Student: Which surface does this minibinder cover on its target, the spore coat protein from Enterobius vermicularis?

Target sequence: MINQKYVDGCAATPAADCTCNINPVDLFLNFAVTGPTTDANGCDSYTATCTCTAGNTNCQVQLFDAVALGGNNVGNVPFTGTLTMTVTCPPGSDGLFFRGTLTSGATSTTINNFMSANCVNA

Starting binder: QSPEEMEKYLINEYGKDPKELLELIKEIHSKSERSLEYYRKMPPSKKIDRVIEELKAARESAEILIKKYEEKVKNQ

Structure prediction before any mutation:
Amino acid sequence: MINQKYVDGCAATPAADCTCNINPVDLFLNFAVTGPTTDANGCDSYTATCTCTAGNTNCQVQLFDAVALGGNNVGNVPFTGTLTMTVTCPPGSDGLFFRGTLTSGATSTTINNFMSANCVNA
Amino acid sequence: QSPEEMEKYLINEYGKDPKELLELIKEIHSKSERSLEYYRKMPPSKKIDRVIEELKAARESAEILIKKYEEKVKNQ
């Protein structure tokens, strides 16, 4: 073994403390959620999608800092078409709150420190 | 959150159609139940206890609203 550009770095990258201990399937309303998968940093990652129904004028993702759409609203992201949110549990979260990157068309928004979400399609 | 807060949020975002509101409230109730099953299995901690209490409150609020909205749908 040569200790090298990546030989001990070729040992599996130690998990940054970024495992999710809460489940977006049960905490996100009106999304199609897939995951977890492992991202490039070795962290749990979920994908949540929502599509704005043609003719609807109130399509937005709303993010809340407590479970069950409780606490404070910490983000509102209006969208048309399809919105995709990539969801991780960042280091220091104890897996109990999320970071989400919301993409709709060319627009991307990152919201931190939420525990539940709703995709309003109305 | 209280039943009044939950109802106000849903009406503000979705409008007043009782059938649509009932379906949303049932989904909140179902997800709160599934989340409670999950969190009750975790080792106790101050953070987990708070999450459990928040989920119980949401479940109770949804139960109150389900009864209210089942009556509204039945009477239409």

Tutor: Its three helices cover adjoining patches. Helix 1 lies against target strands bearing Q62, F64, N118 and V120. Helix 2 follows the target's stretch from N21 to L29, including the acidic D26, while helix 3 meets target V67, D94 and L96. All the structures and binding outcomes here are computed predictions, not measurements.

Student: What happens with Y9→M + E27→L in the binder?

Tutor: That candidate ranks far worse than the start, our incumbent. In helix 1, Y9 hydrogen-bonds to target Q62 and N118 and rests against F64 and L69. In helix 2, E27 touches target L29. The mutated binder has no reliable placement. Losing tyrosine's ring and hydroxyl may matter, but both mutations could contribute.

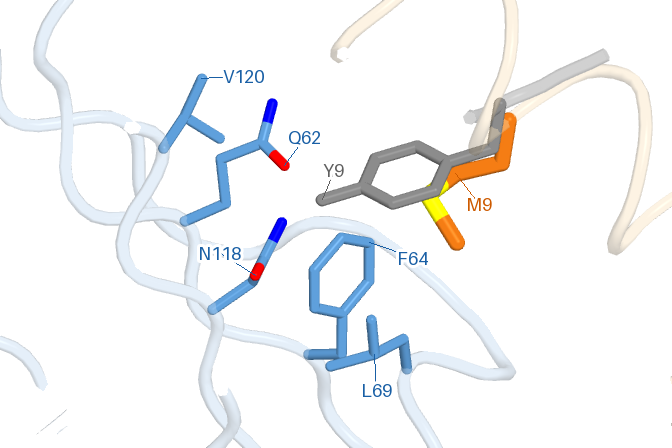
Y9→M near target Q62, F64, L69 and N118, with the old side chain gray, the new one orange and target residues blue. Throughout, dashed lines are the polar contacts of just the one model drawn; only those that persist from model to model count as bonds in the text.

Student: And E27→L alone?

Tutor: Predicted affinity is lower. Leucine still touches target L29, but binder K31 loses its packing and backbone hydrogen bond with target F28. New contacts elsewhere, including hydrogen bonds to the target backbone at N23 and L69, apparently do not compensate.

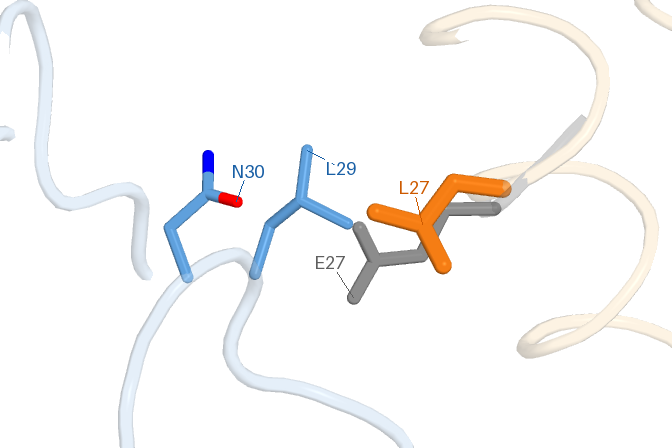
E27→L beside target L29 and N30.

Student: What about E54→F in helix 3?

Tutor: It brings a large predicted loss. Glutamate only grazes target A66 and V67, whereas phenylalanine packs against both. However, binder K31 again loses its hold on target F28, suggesting that extra packing here comes at a cost elsewhere.

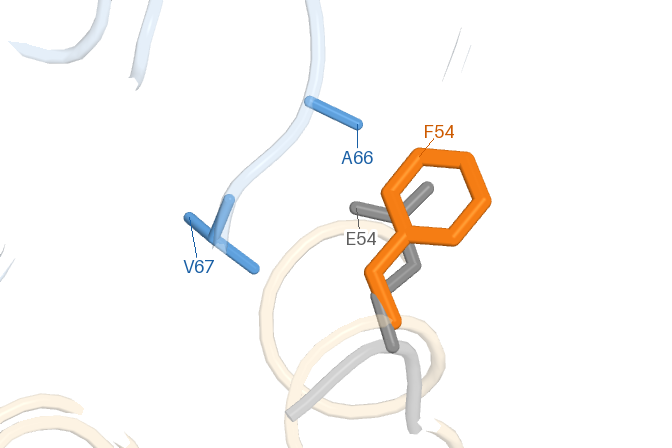
E54→F beside target A66 and V67.

Student: How does E13→D + Y14→W fare in helix 1?

Tutor: It is expected to reduce affinity sharply. Aspartate keeps glutamate's hydrogen bond to target Q62 and its contact with V120. Tryptophan lies against target N30, C119 and V120, but lacks tyrosine's hydrogen bonds to N30 and N118. A bigger ring may be a poor exchange for those bonds, though the pair does not isolate that effect.

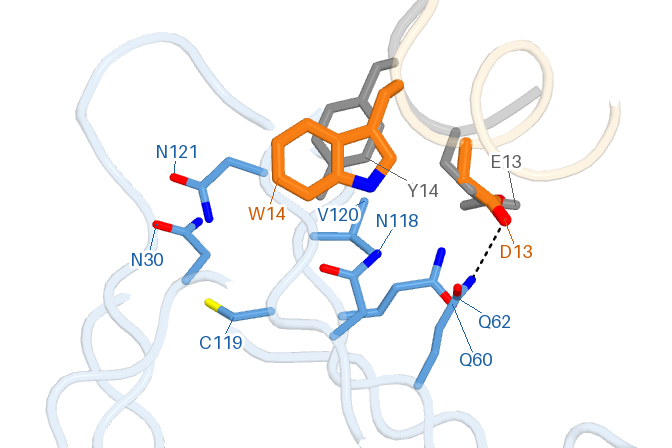
E13→D + Y14→W among target N30, Q62, N118 and V120.

Student: What does Y9→E + V51→L do?

Tutor: Predicted affinity is much lower, and no dependable binding arrangement emerges. Glutamate puts a charge where the ring met target F64 and L69, which is plausibly unfavorable. Leucine also enlarges helix 3's contact residue at target V67, and its share is unknown.

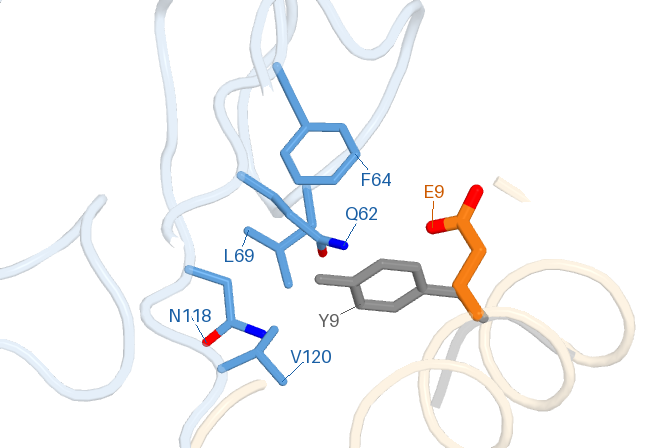
Y9→E, laid onto the earlier design's pose, near target Q62, F64 and L69.

Student: What if E13→D comes by itself?

Tutor: It ranks far worse, leaving the binder's position uncertain. Aspartate keeps the charge but holds it one carbon closer to the backbone. That placement of a carboxylate may suit the surface around target Q62 and V120 poorly.

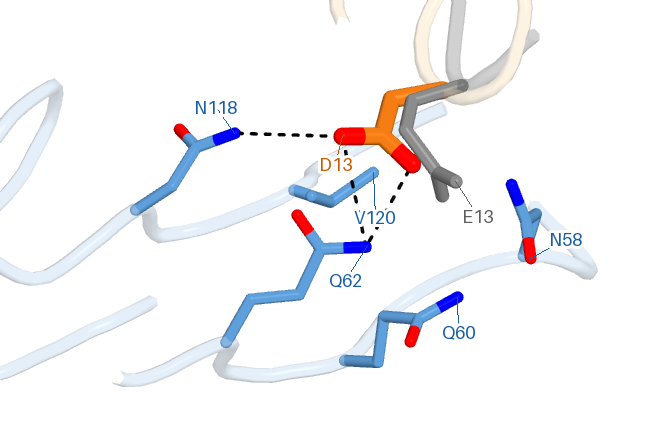
E13→D near target N58, Q62 and V120.

Student: How about E27→L + K31→I + L55→F?

Tutor: The combination is predicted to destabilize the complex greatly, with no trustworthy geometry to inspect. In helix 2, K31 donates hydrogen bonds to the target backbone at V25 and F28, which isoleucine's side chain cannot do. But E27→L is already unfavorable alone, and phenylalanine adds bulk where helix 3 meets target V67.

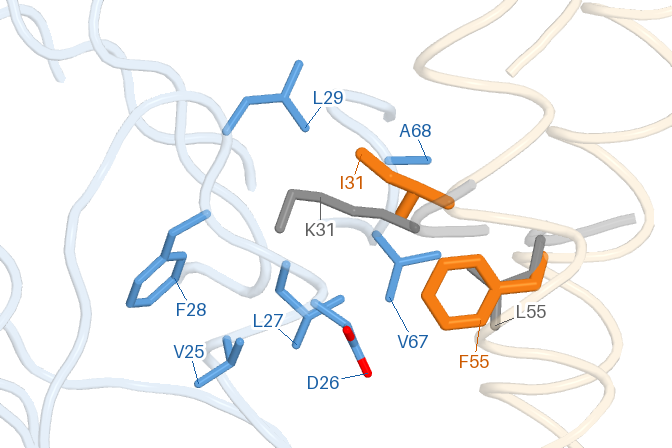
K31→I + L55→F near target V25, F28, L29 and V67.

Student: And K31→Y + R34→W, both in helix 2?

Tutor: They give a large predicted loss. Tyrosine touches target L27 and A68 in place of lysine's backbone bonds. R34 forms a salt bridge with target D26, while tryptophan finds no lasting partner. Binder S35 also loses its bond to that aspartate's backbone. This patch seems to prefer flexible, positive hydrogen-bond donors.

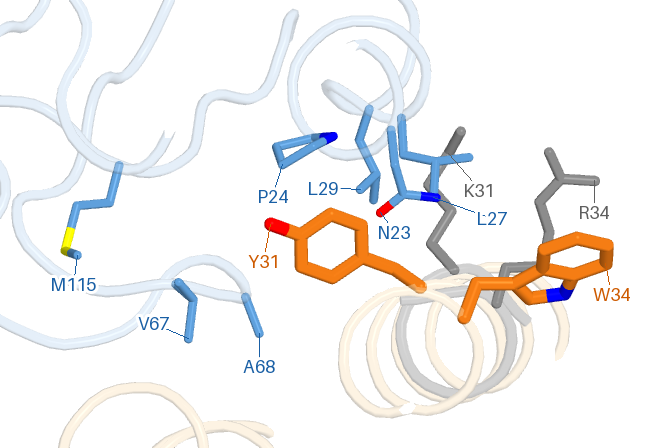
K31→Y + R34→W near target L27, L29 and A68.

Student: What comes of Y14→F?

Tutor: Predicted affinity is far lower, and the binder cannot be placed with confidence. Only the hydroxyl is removed, which suggests that tyrosine's hydrogen bonding to target N30 and N118 matters beyond the ring's packing against V120 and A122.

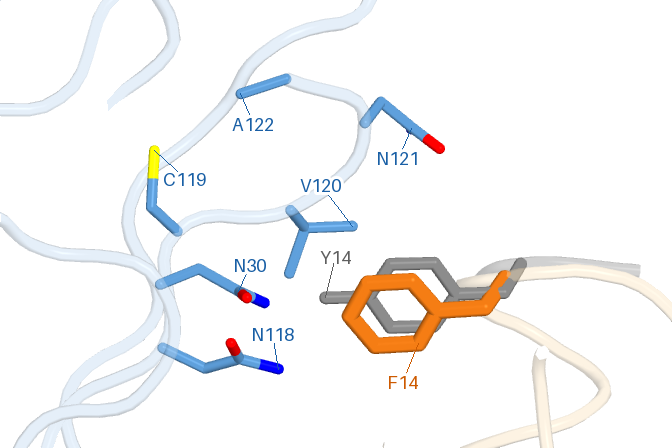
Y14→F beside target N30, N118, V120 and A122.

Student: Where does E13→Y + I28→K + K47→R land?

Tutor: It ranks far worse, without a settled binding position. Tyrosine adds bulk near target Q62, and lysine puts a charge in helix 2 where I28 skims target L29 and L69. Arginine replaces helix 3's salt-bridge partner for target D94, though it keeps the charge. Any of them could contribute.

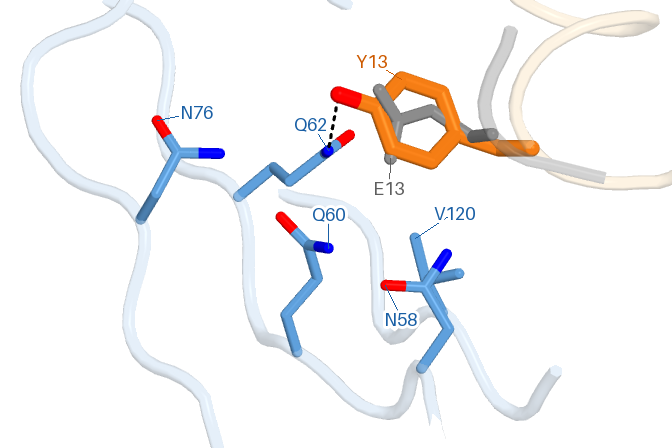
E13→Y near target Q60, Q62 and V120.

Student: What about Y14→P + I48→E?

Tutor: This pair is expected to reduce affinity greatly, and its contacts cannot be read reliably. Proline removes tyrosine's ring and hydroxyl and may disturb helix 1. In helix 3, glutamate replaces a nonpolar partner of target L96 with a charge.

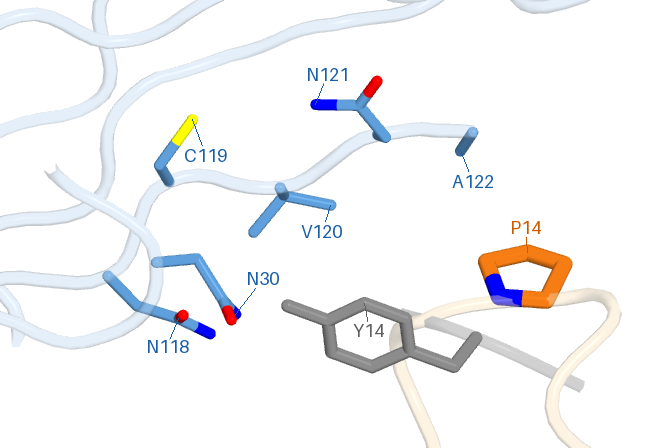
Y14→P near target N30, N118 and V120.

Student: How does Y9→T compare?

Tutor: It is a large predicted loss, with no convincing placement. Threonine has a hydroxyl too, but is probably too short to reach target Q62 and N118 while covering F64 and L69. Here the loss belongs to position 9 alone.

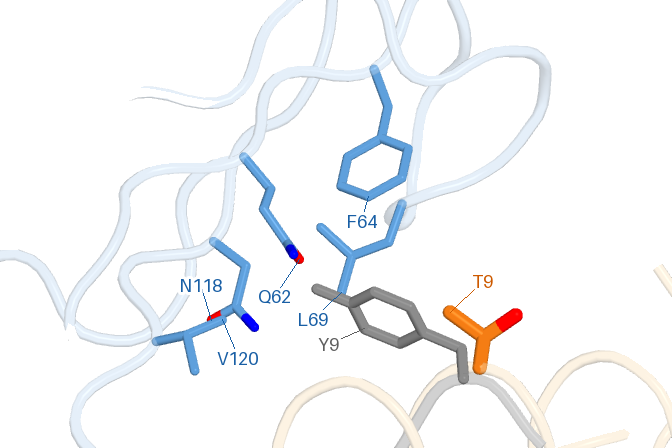
Y9→T, laid onto the earlier design's pose, near target Q62, F64 and N118.

Student: And A58→R in the binder's third helix?

Tutor: It is predicted to destabilize the complex substantially. Alanine hardly reaches target A68, while arginine packs against V67 and the binder shifts. Binder Y14 loses its bond to target N30, and contacts with target F28 and L96 disappear. The long side chain seems hard to accommodate without disturbing all three helices.

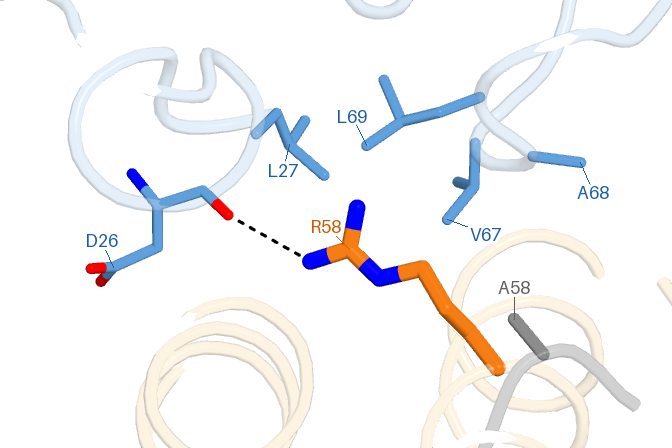
A58→R near target V67, A68 and L69.

Student: What follows from E13→D + Y14→Q + E27→R?

Tutor: Predicted affinity is much lower, and no clear arrangement emerges. E13→D is already costly alone. Glutamine can hydrogen-bond but lacks the ring that covers target V120 and A122, and arginine reverses the charge beside target L29. Their separate effects are unresolved.

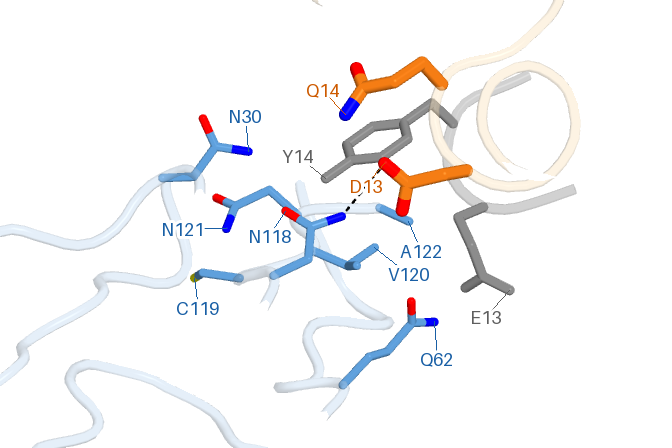
E13→D + Y14→Q near target N30, Q62, N118 and V120.

Student: What does Q1→M do at the binder's N-terminus?

Tutor: It ranks better and becomes the incumbent. Glutamine only brushes target G70, whereas methionine settles against L69. Its flexible, nonpolar side chain plausibly extends the hydrophobic contact around a leucine that binder Y9 already touches.

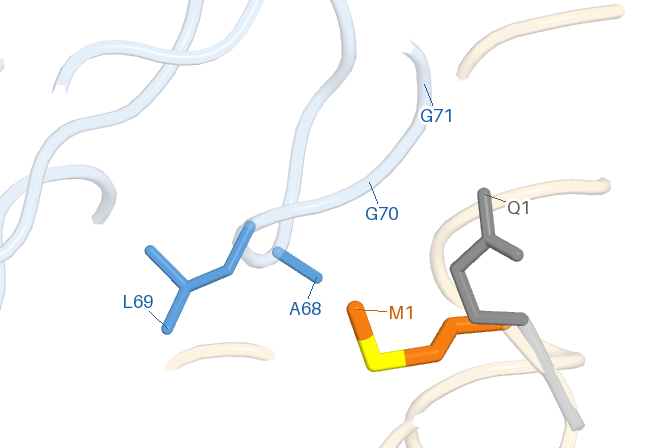
Q1→M beside target L69 and G70.

Student: With M1 carried forward, how does N12→K + Y14→F fare?

Tutor: It brings a large predicted loss. Position 12, in helix 1, has no persistent target contact either way. Phenylalanine packs against target N118 and V120 but loses tyrosine's hydrogen bonds, and binder K31 loses packing with target F28 and L29. That agrees with the result for Y14→F alone.

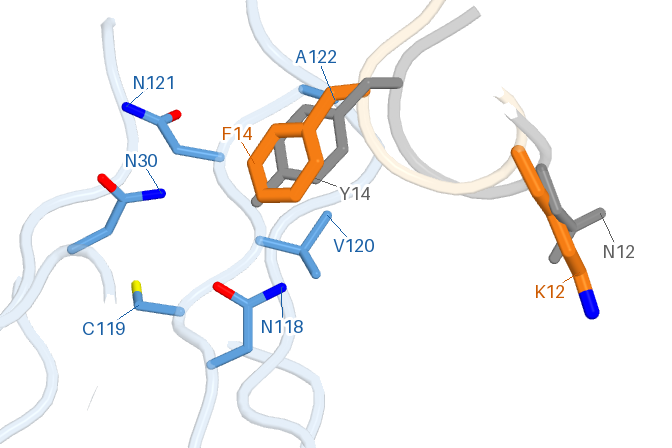
N12→K + Y14→F with target N30, N118 and V120.

Student: And Y9→R + L55→M?

Tutor: The candidate ranks far worse than the incumbent. Arginine still touches target F64, but trades tyrosine's bonds to Q62 and N118 for backbone bonds to L69 and G71. Methionine keeps leucine's contact with target V67, while other contacts come and go. The new bonds may not replace what tyrosine supplies, although L55→M could share responsibility.

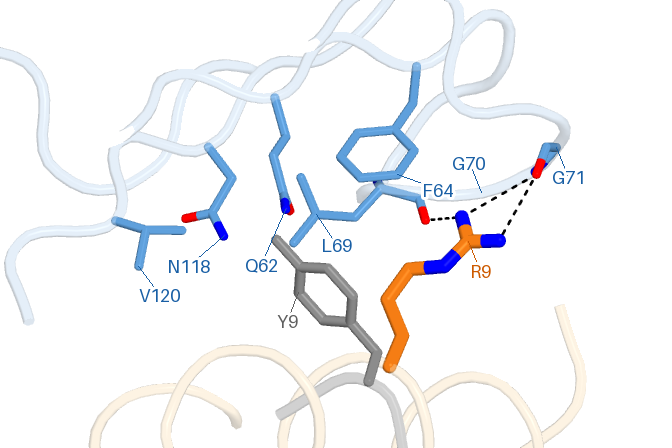
Y9→R among target Q62, F64, L69 and G71.

Student: What about E13→N + Y38→R + I48→V?

Tutor: Together they are expected to enhance affinity, and all three join M1 in the incumbent. Asparagine preserves glutamate's contacts with target N58, Q62 and V120. In helix 2, arginine keeps tyrosine's contact with target I22 and adds a salt bridge to D26. Valine largely withdraws from target L96, and binder Y14 loses its bond to target N30. The salt bridge may outweigh those losses, but no mutation is isolated. Since asparagine is about as short as aspartate, length alone seems unlikely to explain E13→D.

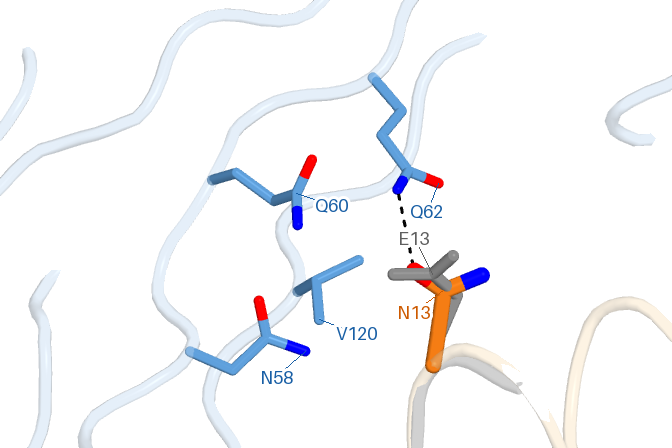
E13→N beside target N58, Q62 and V120.

Student: How does E20→I + M42→L compare with that?

Tutor: Predicted affinity is higher, so both are kept. Position 20, in helix 2, makes no steady contact with the target before or after. In the loop following that helix, leucine retains methionine's packing against target N21 and I22 but gives up L96. These contacts do not explain the gain.

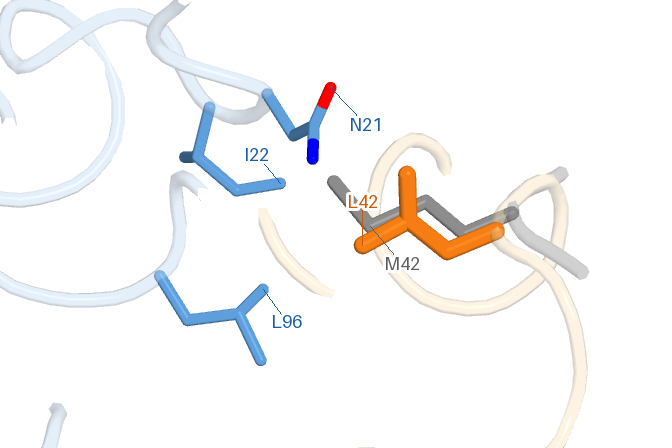
M42→L near target N21, I22 and L96.

Student: Which design is best overall?

Tutor: The one carrying Q1→M + E13→N + E20→I + Y38→R + M42→L + I48→V. It ranks far better than the start, and its interface is predicted with confidence.

Final binder: MSPEEMEKYLINNYGKDPKILLELIKEIHSKSERSLERYRKLPPSKKVDRVIEELKAARESAEILIKKYEEKVKNQ

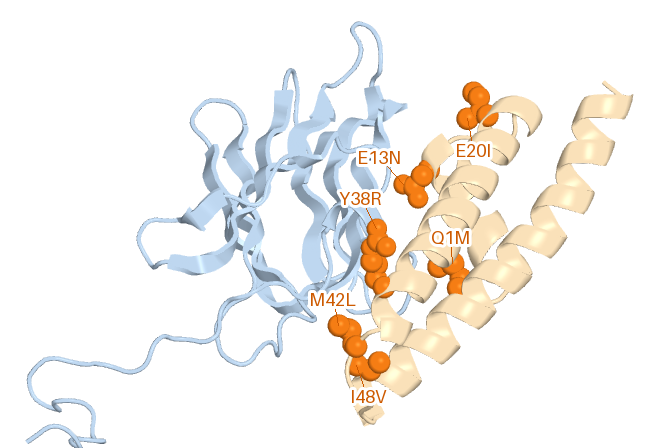
The final complex, with the target pale blue, the binder pale orange and side chains that differ from the start as orange spheres.

Student: So what does this target want from a binder?

Tutor: The predictions favor tyrosines at binder positions 9 and 14, pairing ring packing with hydrogen bonds to the target strands, where both reach N118. They also favor methionine at position 1 against target L69. Position 13 accommodates glutamate or, alongside other mutations, asparagine as a partner for target Q62.

Along helix 2, the preferred design uses long, positive side chains: K31 bonds to the target backbone, while R34 and R38 pair with target D26. In helix 3, K47 pairs with target D94, and the aliphatic V51 and L55 cover target V67. Support for these comes from contacts and combined mutations, so their individual importance is less certain.

The predictions argue against replacing either tyrosine, even with phenylalanine at 14, and against aspartate at 13, leucine at 27, phenylalanine at 54 or arginine at 58. They favor keeping the polar contacts of helices 1 and 2 largely intact when adding packing around them.